User: A loop lysine, just ahead of a helix, stands out at this site on large ribosomal subunit protein eL27 from Candida albicans.

The target sequence is: MAKFIKSGKVAIVVRGRYAGKKVVIVKPHDEGTKSHPFPHAIVAGIERAPLKVTKKMDAKKVTKRTKVKPFVKLVNYNHLMPTRYSLDVESFKSAVTSEALEEPSQREEAKKVVKKAFEEKHQAGKNKWFFQKLHF

The starting antibody Fv is: VH: QVQLVQSGAEVKKPGSSVKVSCKASGGSFDDYDAHWVRQAPGQGLEWIGRIDLEDGETNYNQKFKGRATITADKSTSTAYMELSSLRSEDTAVYYCARSGYINRFYLQYWGQGTLVTVSS VL: QIQLTQSPSSLSASVGDRVTITCSASSSVYYLYWYQQKPGKAPKAWIYYTKLLASGVPSRFSGSGSGTDYTLTISSLQPEDFATYYCQQADDDSFTFGGGTKVEIK

In silico complex, binder last:
């Protein structure tokens, strides 16, 4: 479990409100923290995936369909299913912290930073699997 | 990251043709449109046309229809632009560039440019 | 096809100045794109979808506008910002560039 949960690893949440959603590990805490004394990770995820686009769509439609609704959360290791995929977190990792999650205005700022980063990656064609809807 | 490397500078006579190549590395060749843009000395940027690298469909600036031909070869990851019936006003640096299918409205990656000089 | 008119064609400014470049379209466009070009170099994608900074672009750059009138602003000009800036649109299935704005050291 722990050897597969590291910063930049993509995982699927398997329990709770965000079950079935894709996340990237921002900060792992293999041995927990004082406030959360169990293995957990701070994650950034996609609450609502962008829609598919085609080469025939105009710029307005492309922009509307490629918006991403993000979330940030603390998730127990037991509720994460690691995947083989990775995503570069450098552009937003400083904003996504345990402290930010506890303070409402910092949490909203963290979500804005994550949203911008995810939308930039998606529009550049990076991390294609991360932005696809899951099909079981 | 996509990297684009173009063929070398050319000197041509009026009335002849030139064919410039653009080899891509990195990324998936089919995920992009290939564009050609030129810049005459001291002048601005002028779009020549594009090719969809997945299906081969082309679109040209009306100014260049009949003279410009854009093609691609998937096996070598190379796009080409051929300009016929050259005139002295065709002297310019010719750039290749790429746009993606999601963000096909701007040119994210550019080649180094190829100087084509048309003179008697 | 939609034509783009940039203003000014050139400007001189000092390090630290606030610089604004305009781009006017002959008919309404959904979004405008900006490129930076230094002498002897290929253009670089700079701003896309009117206001989003390309990777590596400093936060002192911003873009705004809608319809026919668009701007690129540099809040505090730096030595590396001296370049020519081009606007571009693609709403009519052709790529049209503005004439460029050369930003020079005063």
């Amino acid at each position: 479990m722990a050897k597969f949960i590291k910063s930049g690893k993509v995982a699927i949440v398997v329990r709770g409100r965000y079950a079935g959603k894709k996340v990237v590990i921002v900060k792992p805490h293999d041995e927990g923290t004082k406030s959360h004394p169990f293995p957990h990770a701070i994650v950034a995820g996609i609450e609502r995936a962008p829609l598919k686009v085609t080469k025939k769509m105009d710029a307005k439609k492309v922009t509307k369909r490629t918006k991403v609704k993000p979330f940030v959360k603390l998730v127990n290791y037991n509720h994460l299913m690691p995947t083989r995929y990775s995503l570069d977190v450098e552009s937003f990792k400083s904003a996504v912290t345990s402290e930010a999650l506890e303070e409402p205005s910092q949490r909203e700022e963290a979500k804005k930073v994550v949203k911008k980063a995810f939308e930039e990656k998606h529009q550049a064609g990076k991390n294609k699997w991360f932005f696809q809807k899951l099909h079981f | 990251q996509v990297q684009l490397v173009q063929s070398g500078a050319e000197v041509k006579k009026p009335g002849s043709s030139v064919k410039v190549s653009c080899k891509a590395s990195g990324g998936s060749f089919d995920d992009y449109d290939a564009h050609w843009v030129r810049q005459a000395p001291g002048q601005g940027l002028e779009w020549i046309g594009r090719i969809d690298l997945e299906d081969g469909e082309t679109n040209y600036n009306q100014k260049f229809k009949g003279r410009a031909t854009i093609t691609a070869d998937k096996s070598t990851s190379t796009a080409y632009m051929e300009l016929s019936s050259l005139r002295s006003e065709d002297t310019a640096v010719y750039y290749c560039a790429r746009s993606g299918y999601i963000n096909r409205f701007y040119l994210q990656y550019w080649g180094q440019g190829t100087l084509v000089t048309v003179s008697s | 096809q939609i034509q783009l008119t940039q203003s000014p064609s050139s400007l001189s400014a000092s390090v630290g100045d606030r610089v604004t470049i305009t781009c006017s379209a002959s008919s309404s466009v959904y979004y405008l794109y900006w490129y930076q070009q230094k002498p002897g170099k290929a253009p670089k994608a700079w701003i896309y979808y009117t206001k989003l900074l390309a990777s590596g672009v400093p936060s002192r750059f911003s873009g705004s506008g809608s319809g026919t009138d668009y701007t690129l602003t540099i809040s505090s000009l730096q030595p590396e910002d001296f370049a020519t800036y081009y606007c571009q649109q693609a709403d009519d299935d052709s790529f049209t560039f503005g004439g460029g704005t050369k930003v020079e050291i005063k």

How should I read the rounds?

Model: Every structure and outcome here is a computed prediction, and none comes from an assay. Each round is compared with the incumbent, the best design so far. Binder residues carry VH or VL and are numbered sequentially along each chain; the others are the target's.

User: The starting design has no reliable pose, so VL Ala54 in CDR-L2 has no assignable contacts. True or false: VL Ala54 to Arg costs binding.

Model: False; predicted binding improves, and this becomes the incumbent. The Fv now adopts a pose, though the arginine only grazes Glu120. Charge attraction may help, but so faint a contact explains little.

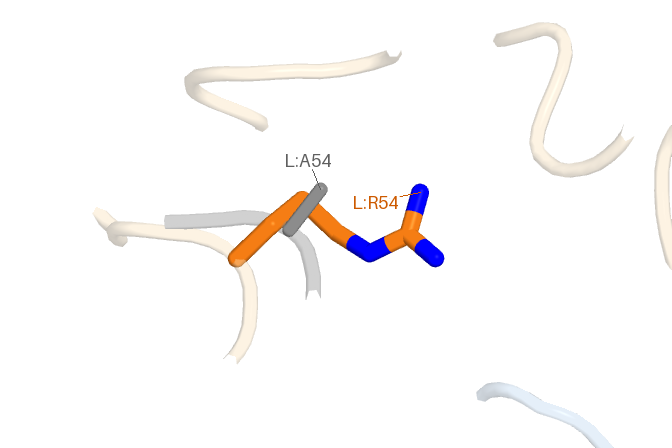
VL Ala54 to Arg, with the old side chain gray and the new orange; target residues, otherwise blue, are too distant to draw. Throughout, dashed lines are the polar contacts of just the one model drawn; only those that persist from model to model count as bonds in the text.

User: In CDR-H3, VH Arg104 rests against Lys55 and hydrogen-bonds to its backbone, while VH Phe105 covers Asp58, Ala59 and Val62. Do VH Arg104 to Tyr and VH Phe105 to Leu together make a better or worse binder?

Model: A far worse one, as modelled, with no dependable pose. Tyrosine lacks arginine's array of hydrogen-bond donors, and leucine offers less surface than phenylalanine. Either loss could be responsible.

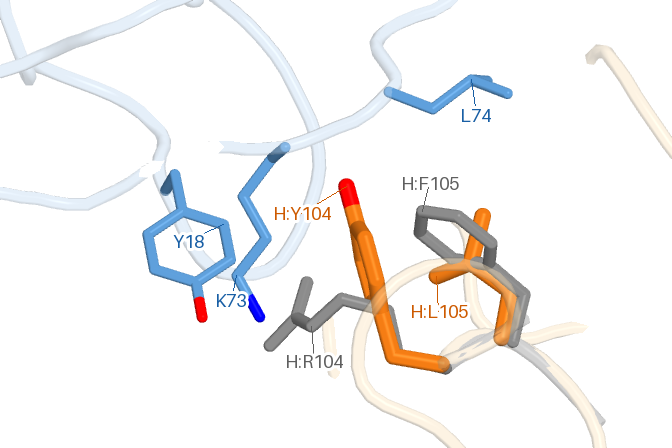
VH Arg104 to Tyr and VH Phe105 to Leu near Tyr18, Lys73 and Leu74, with the old binder overlaid on the new pose.

User: VH Gln108 in CDR-H3 brushes Gln123 and Ala124. Would VH Gln108 to Val bind less well than the incumbent?

Model: Yes, less well in the prediction. Valine makes no lasting contact. VH Tyr32 and VH Tyr101 gain hydrogen bonds to the backbone of Ala124 and Gln123, respectively, but VL Tyr30 leaves Asp58 and VL Tyr31 loses its bond to Thr63. The Fv seems to shift at the light chain's expense.

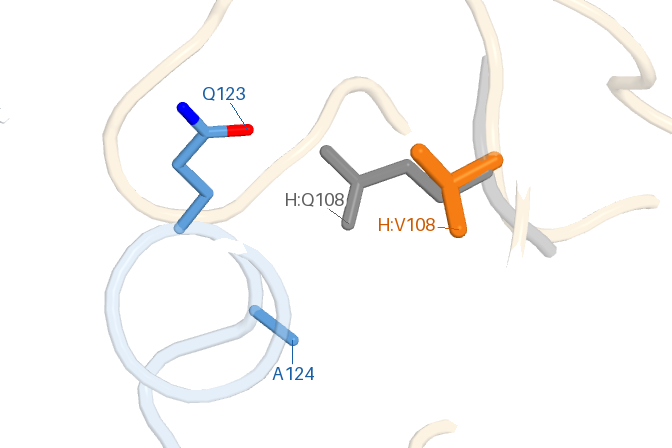
VH Gln108 to Val, with Gln123 and Ala124.

User: VH Asp33 in CDR-H1 just reaches Lys55, and VL Ser55 in CDR-L2 skims Glu120. With VH Asp33 to Glu and VL Ser55 to Lys, would you call the binder stronger or weaker?

Model: Weaker, by prediction, and its placement becomes uncertain. The charges look complementary, but either longer side chain may fit poorly. The contacts do not settle why.

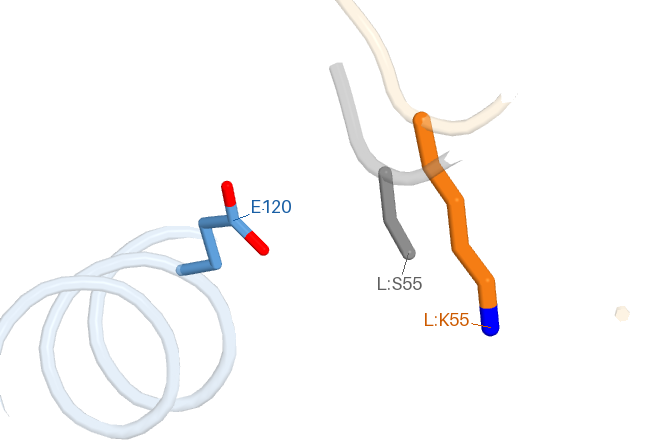
VL Ser55 to Lys, with Glu120.

User: I'm tempted to drop VH Phe105 to Tyr, which alters the ring lying on Asp58, Ala59 and Val62. Would I miss a better binder?

Model: No, drop it; predicted binding falls sharply, and no credible pose remains. Only a hydroxyl is added, which suggests that this patch at the start of the helix has no room or partner for a polar ring tip.

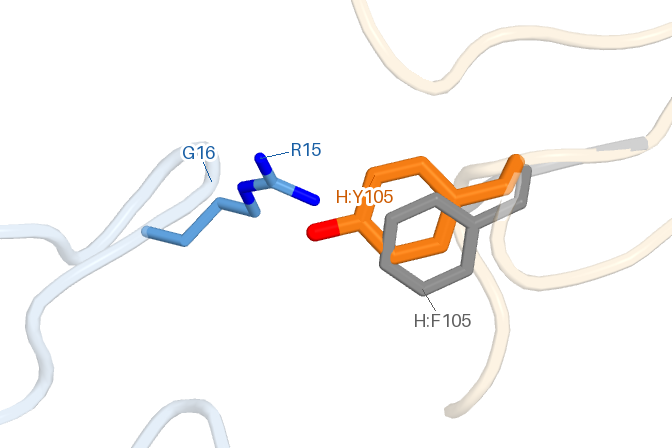
VH Phe105 to Tyr near Arg15 and Gly16, with the old binder overlaid on the new pose.

User: VH Ile102 in CDR-H3 nestles against Thr66, His122 and Gln123, and VH Asp33 grazes Lys55. True or false: VH Ile102 to Val with VH Asp33 to Ala costs binding.

Model: True, computed binding declines. Alanine has no stable contact, and valine keeps His122 and Gln123 but misses Thr66. VH Arg104 moves its hydrogen bond from the backbone of Lys55 to that of Thr54. VH Asp31 gains contact with Lys128, and VH Asn103 a backbone bond with Gln123. Valine may be too short to bridge the two helices, though the substitutions are not separated.

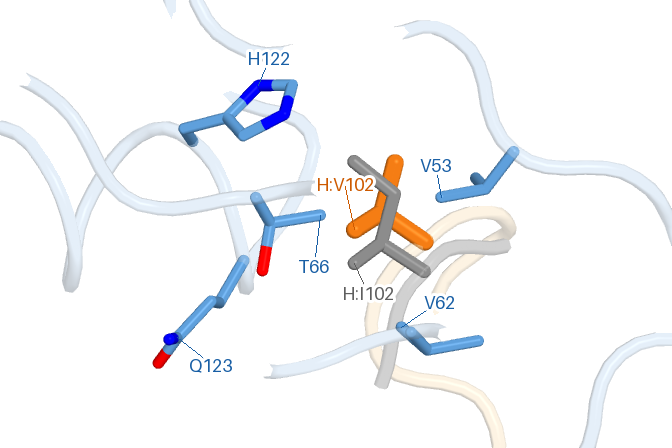
VH Ile102 to Val, with Val53, Val62, Thr66, His122 and Gln123.

User: VH Asp52 in CDR-H2 forms a salt bridge with Lys55, whose backbone VH Arg104 holds. Is the binder better or worse with VH Asp52 to Gln and VH Arg104 to Phe?

Model: Far worse in the prediction, without a trustworthy pose. Glutamine has no charge and a phenyl ring cannot donate arginine's hydrogen bonds, so the pair probably releases both the side chain and the backbone of Lys55.

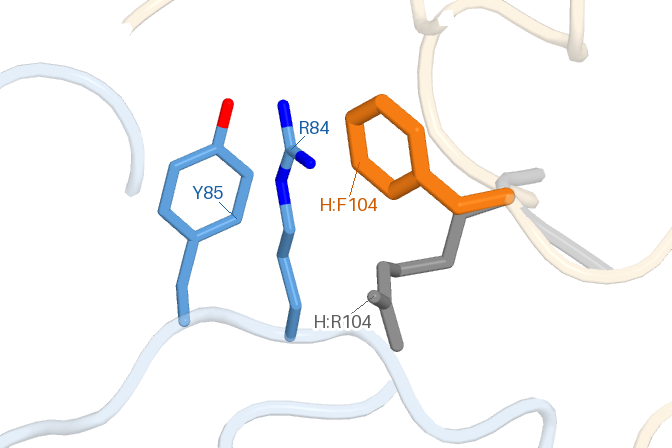
VH Arg104 to Phe near Arg84 and Tyr85, with the old binder overlaid on the new pose.

User: VL Tyr49 in CDR-L2 leans on Thr63, and VH Asp33 still skims Lys55. Would VL Tyr49 to Glu with VH Asp33 to Gln bind less well?

Model: No, it is expected to bind about as well, so the incumbent stays. Glutamine finds no steady partner, while glutamate touches Thr63 and hydrogen-bonds to it. The heavy chain gains contacts with Thr54 and Ala124, but VL Tyr30 loses Asp58 and VL Tyr31 loses Thr63. Gains and losses plausibly cancel.

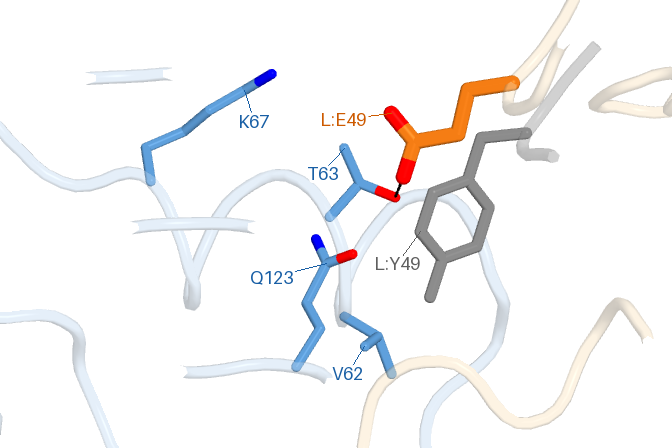
VL Tyr49 to Glu, with Val62, Thr63, Lys67 and Gln123.

User: VL Tyr31 in CDR-L1 lies across Ala59, Lys60 and Thr63, hydrogen-bonding to the threonine. If VL Tyr31 to Phe comes with VH Asp33 to Val, beside Lys55, is the result stronger or weaker?

Model: Stronger, as computed, and both substitutions join the incumbent. Phenylalanine keeps the packing without the hydrogen bond, valine has no persistent contact, and VH Arg104 gains a bond to the Thr54 backbone. The hydroxyl appears dispensable, but this round cannot assign the gain to either substitution.

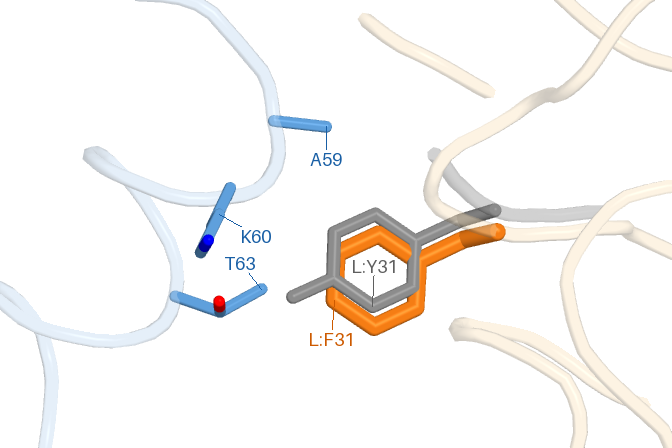
VL Tyr31 to Phe, with Ala59, Lys60 and Thr63.

User: VH Tyr101 in CDR-H3 touches Lys55, and VL Phe31 covers Ala59, Lys60 and Thr63. If I skip VH Tyr101 to Phe with VL Phe31 to Tyr, do I miss a better binder?

Model: Yes, keep the pair; predicted binding improves, making it the incumbent. VH Phe101 spreads over Val53, Thr54 and Lys55, and VL Tyr31 regains its bond to Thr63. VH Glu57 replaces VH Glu54 in a salt bridge with Lys55, while VH Ile102 leaves Val53. Without a hydroxyl, the heavy-chain ring may sit more snugly along the loop.

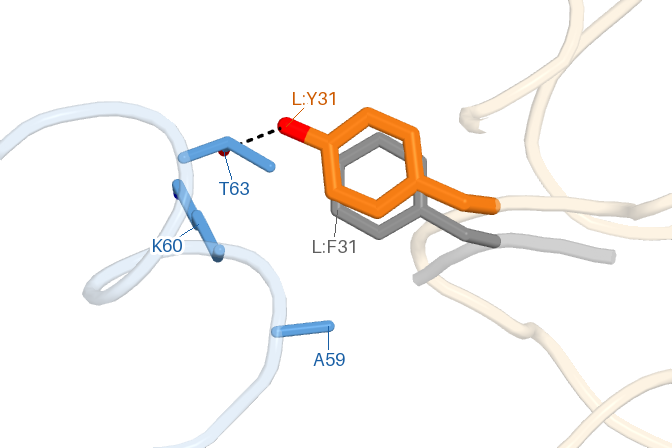
VL Phe31 to Tyr, with Ala59, Lys60 and Thr63.

User: VH Phe101 now spans Val53 through Lys55, and VL Tyr30 in CDR-L1 meets Asp58 and Lys60. True or false: VH Phe101 to Tyr with VL Tyr30 to Lys costs binding.

Model: True, modelled binding drops. The lysine keeps both neighbours, while the tyrosine bonds to the Val53 backbone but gives up Thr54. The Lys55 salt bridge returns from VH Glu57 to VH Glu54, and VH Ile102 trades Thr66 and Gln123 for Val53. The new hydrogen bond may pull CDR-H3 out of place, although the lysine could also contribute.

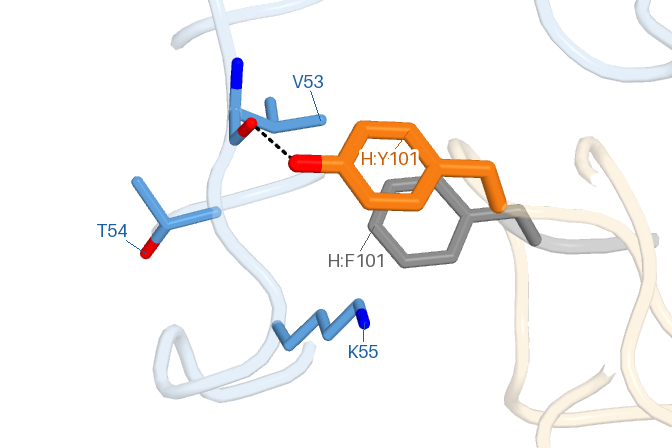
VH Phe101 to Tyr, with Val53, Thr54 and Lys55.

User: VH Ile102 contacts Thr66, His122 and Gln123, and VL Tyr31 contacts Ala59, Lys60 and Thr63. Do VH Ile102 to Gln and VL Tyr31 to Glu make the binder better or worse?

Model: Much worse, by prediction, with no convincing pose. Both put strongly polar groups where carbon-rich side chains pack, probably paying to shed water for little return. Their shares of the loss are unknown.

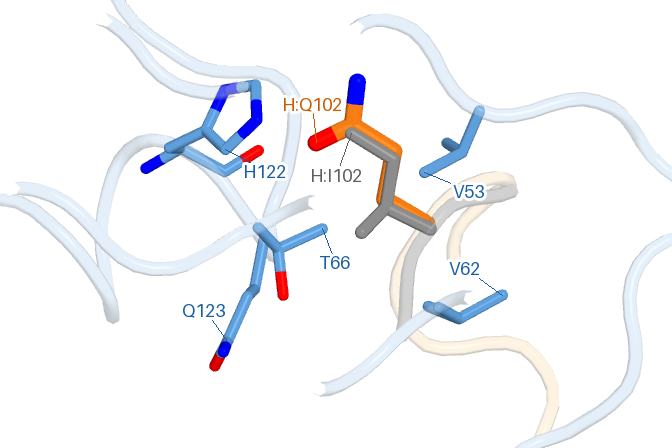
VH Ile102 to Gln, with Val53, Val62, Thr66, His122 and Gln123.

User: Would VL Tyr31 to Phe alone, removing the hydroxyl bonded to Thr63, bind less well than the incumbent?

Model: No, it is predicted to bind slightly better and is carried forward. The ring stays on Ala59 and Thr63 but no longer rests on Lys60. Perhaps the hydrogen bond does not quite repay taking the hydroxyl out of water. This design differs from the ninth round's only by VH Phe101, which supports that residue's own contribution.

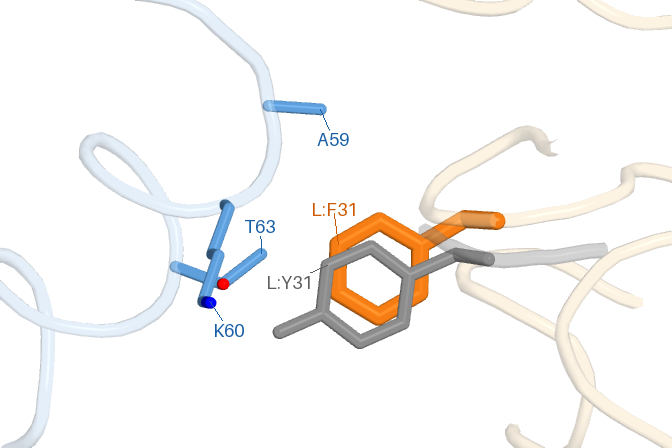
VL Tyr31 to Phe, with Ala59, Lys60 and Thr63.

User: VH Phe101 lies along Val53, Thr54 and Lys55, while VH Gln108 now lacks a regular partner. Would VH Phe101 to Tyr with VH Gln108 to Tyr be stronger or weaker?

Model: Weaker, as modelled. VH Tyr101 abandons the loop for Lys128, VH Tyr108 meets Ala124, and VH Asp30 picks up Gly125 through Asn127. Meanwhile VH Asp31 and VH Glu57 lose their salt bridges to Lys128 and Lys55, and VH Asn103 loses a bond to the Gln123 backbone. The new contacts seem to displace more useful ones.

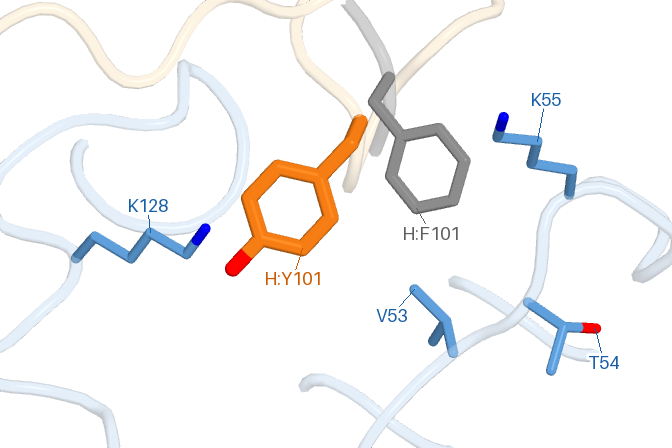
VH Phe101 to Tyr, with Val53, Thr54, Lys55 and Lys128.

User: Which design is best overall?

Model: The thirteenth round's, carrying VH Asp33 to Val, VH Tyr101 to Phe, VL Tyr31 to Phe and VL Ala54 to Arg. Its predicted binding is far better than the start's, with moderate confidence in the interface.

Its sequence is: VH: QVQLVQSGAEVKKPGSSVKVSCKASGGSFDDYVAHWVRQAPGQGLEWIGRIDLEDGETNYNQKFKGRATITADKSTSTAYMELSSLRSEDTAVYYCARSGFINRFYLQYWGQGTLVTVSS VL: QIQLTQSPSSLSASVGDRVTITCSASSSVYFLYWYQQKPGKAPKAWIYYTKLLRSGVPSRFSGSGSGTDYTLTISSLQPEDFATYYCQQADDDSFTFGGGTKVEIK

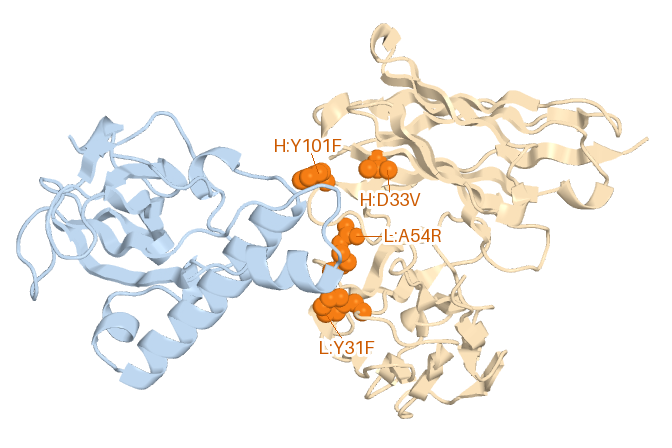
The whole final complex, with the target pale blue, the binder pale orange and side chains that differ from the start as orange spheres.

User: What does this target want from a binder?

Model: The predictions favor surrounding Lys55. VH Asp52, VH Asp55 and VH Glu57 meet its charge, while VH Arg104 hydrogen-bonds to the backbone of Thr54, Lys55 and Met57.

They also favor nonpolar packing nearby: VH Phe101 along the loop, VH Ile102 between the helices, and VH Phe105 and VL Phe31 around Ala59. Phenylalanine fares better than tyrosine at all three ring positions, greatly at VH 105 and only slightly at VL 31. VH Asn103 on Gln123, VH Asp31 on Lys128, VL Tyr30 on Asp58 and Lys60, and VL Tyr49 on Thr63 extend the interface.

The predictions discourage replacing VH Gln108 despite its scant contact. On the less certain evidence of paired substitutions, they also discourage an aromatic at VH 104, a neutral residue at VH 52, and a shorter or polar side chain at VH 102. An extra hydrogen bond is not expected to help if it disturbs the packing around it.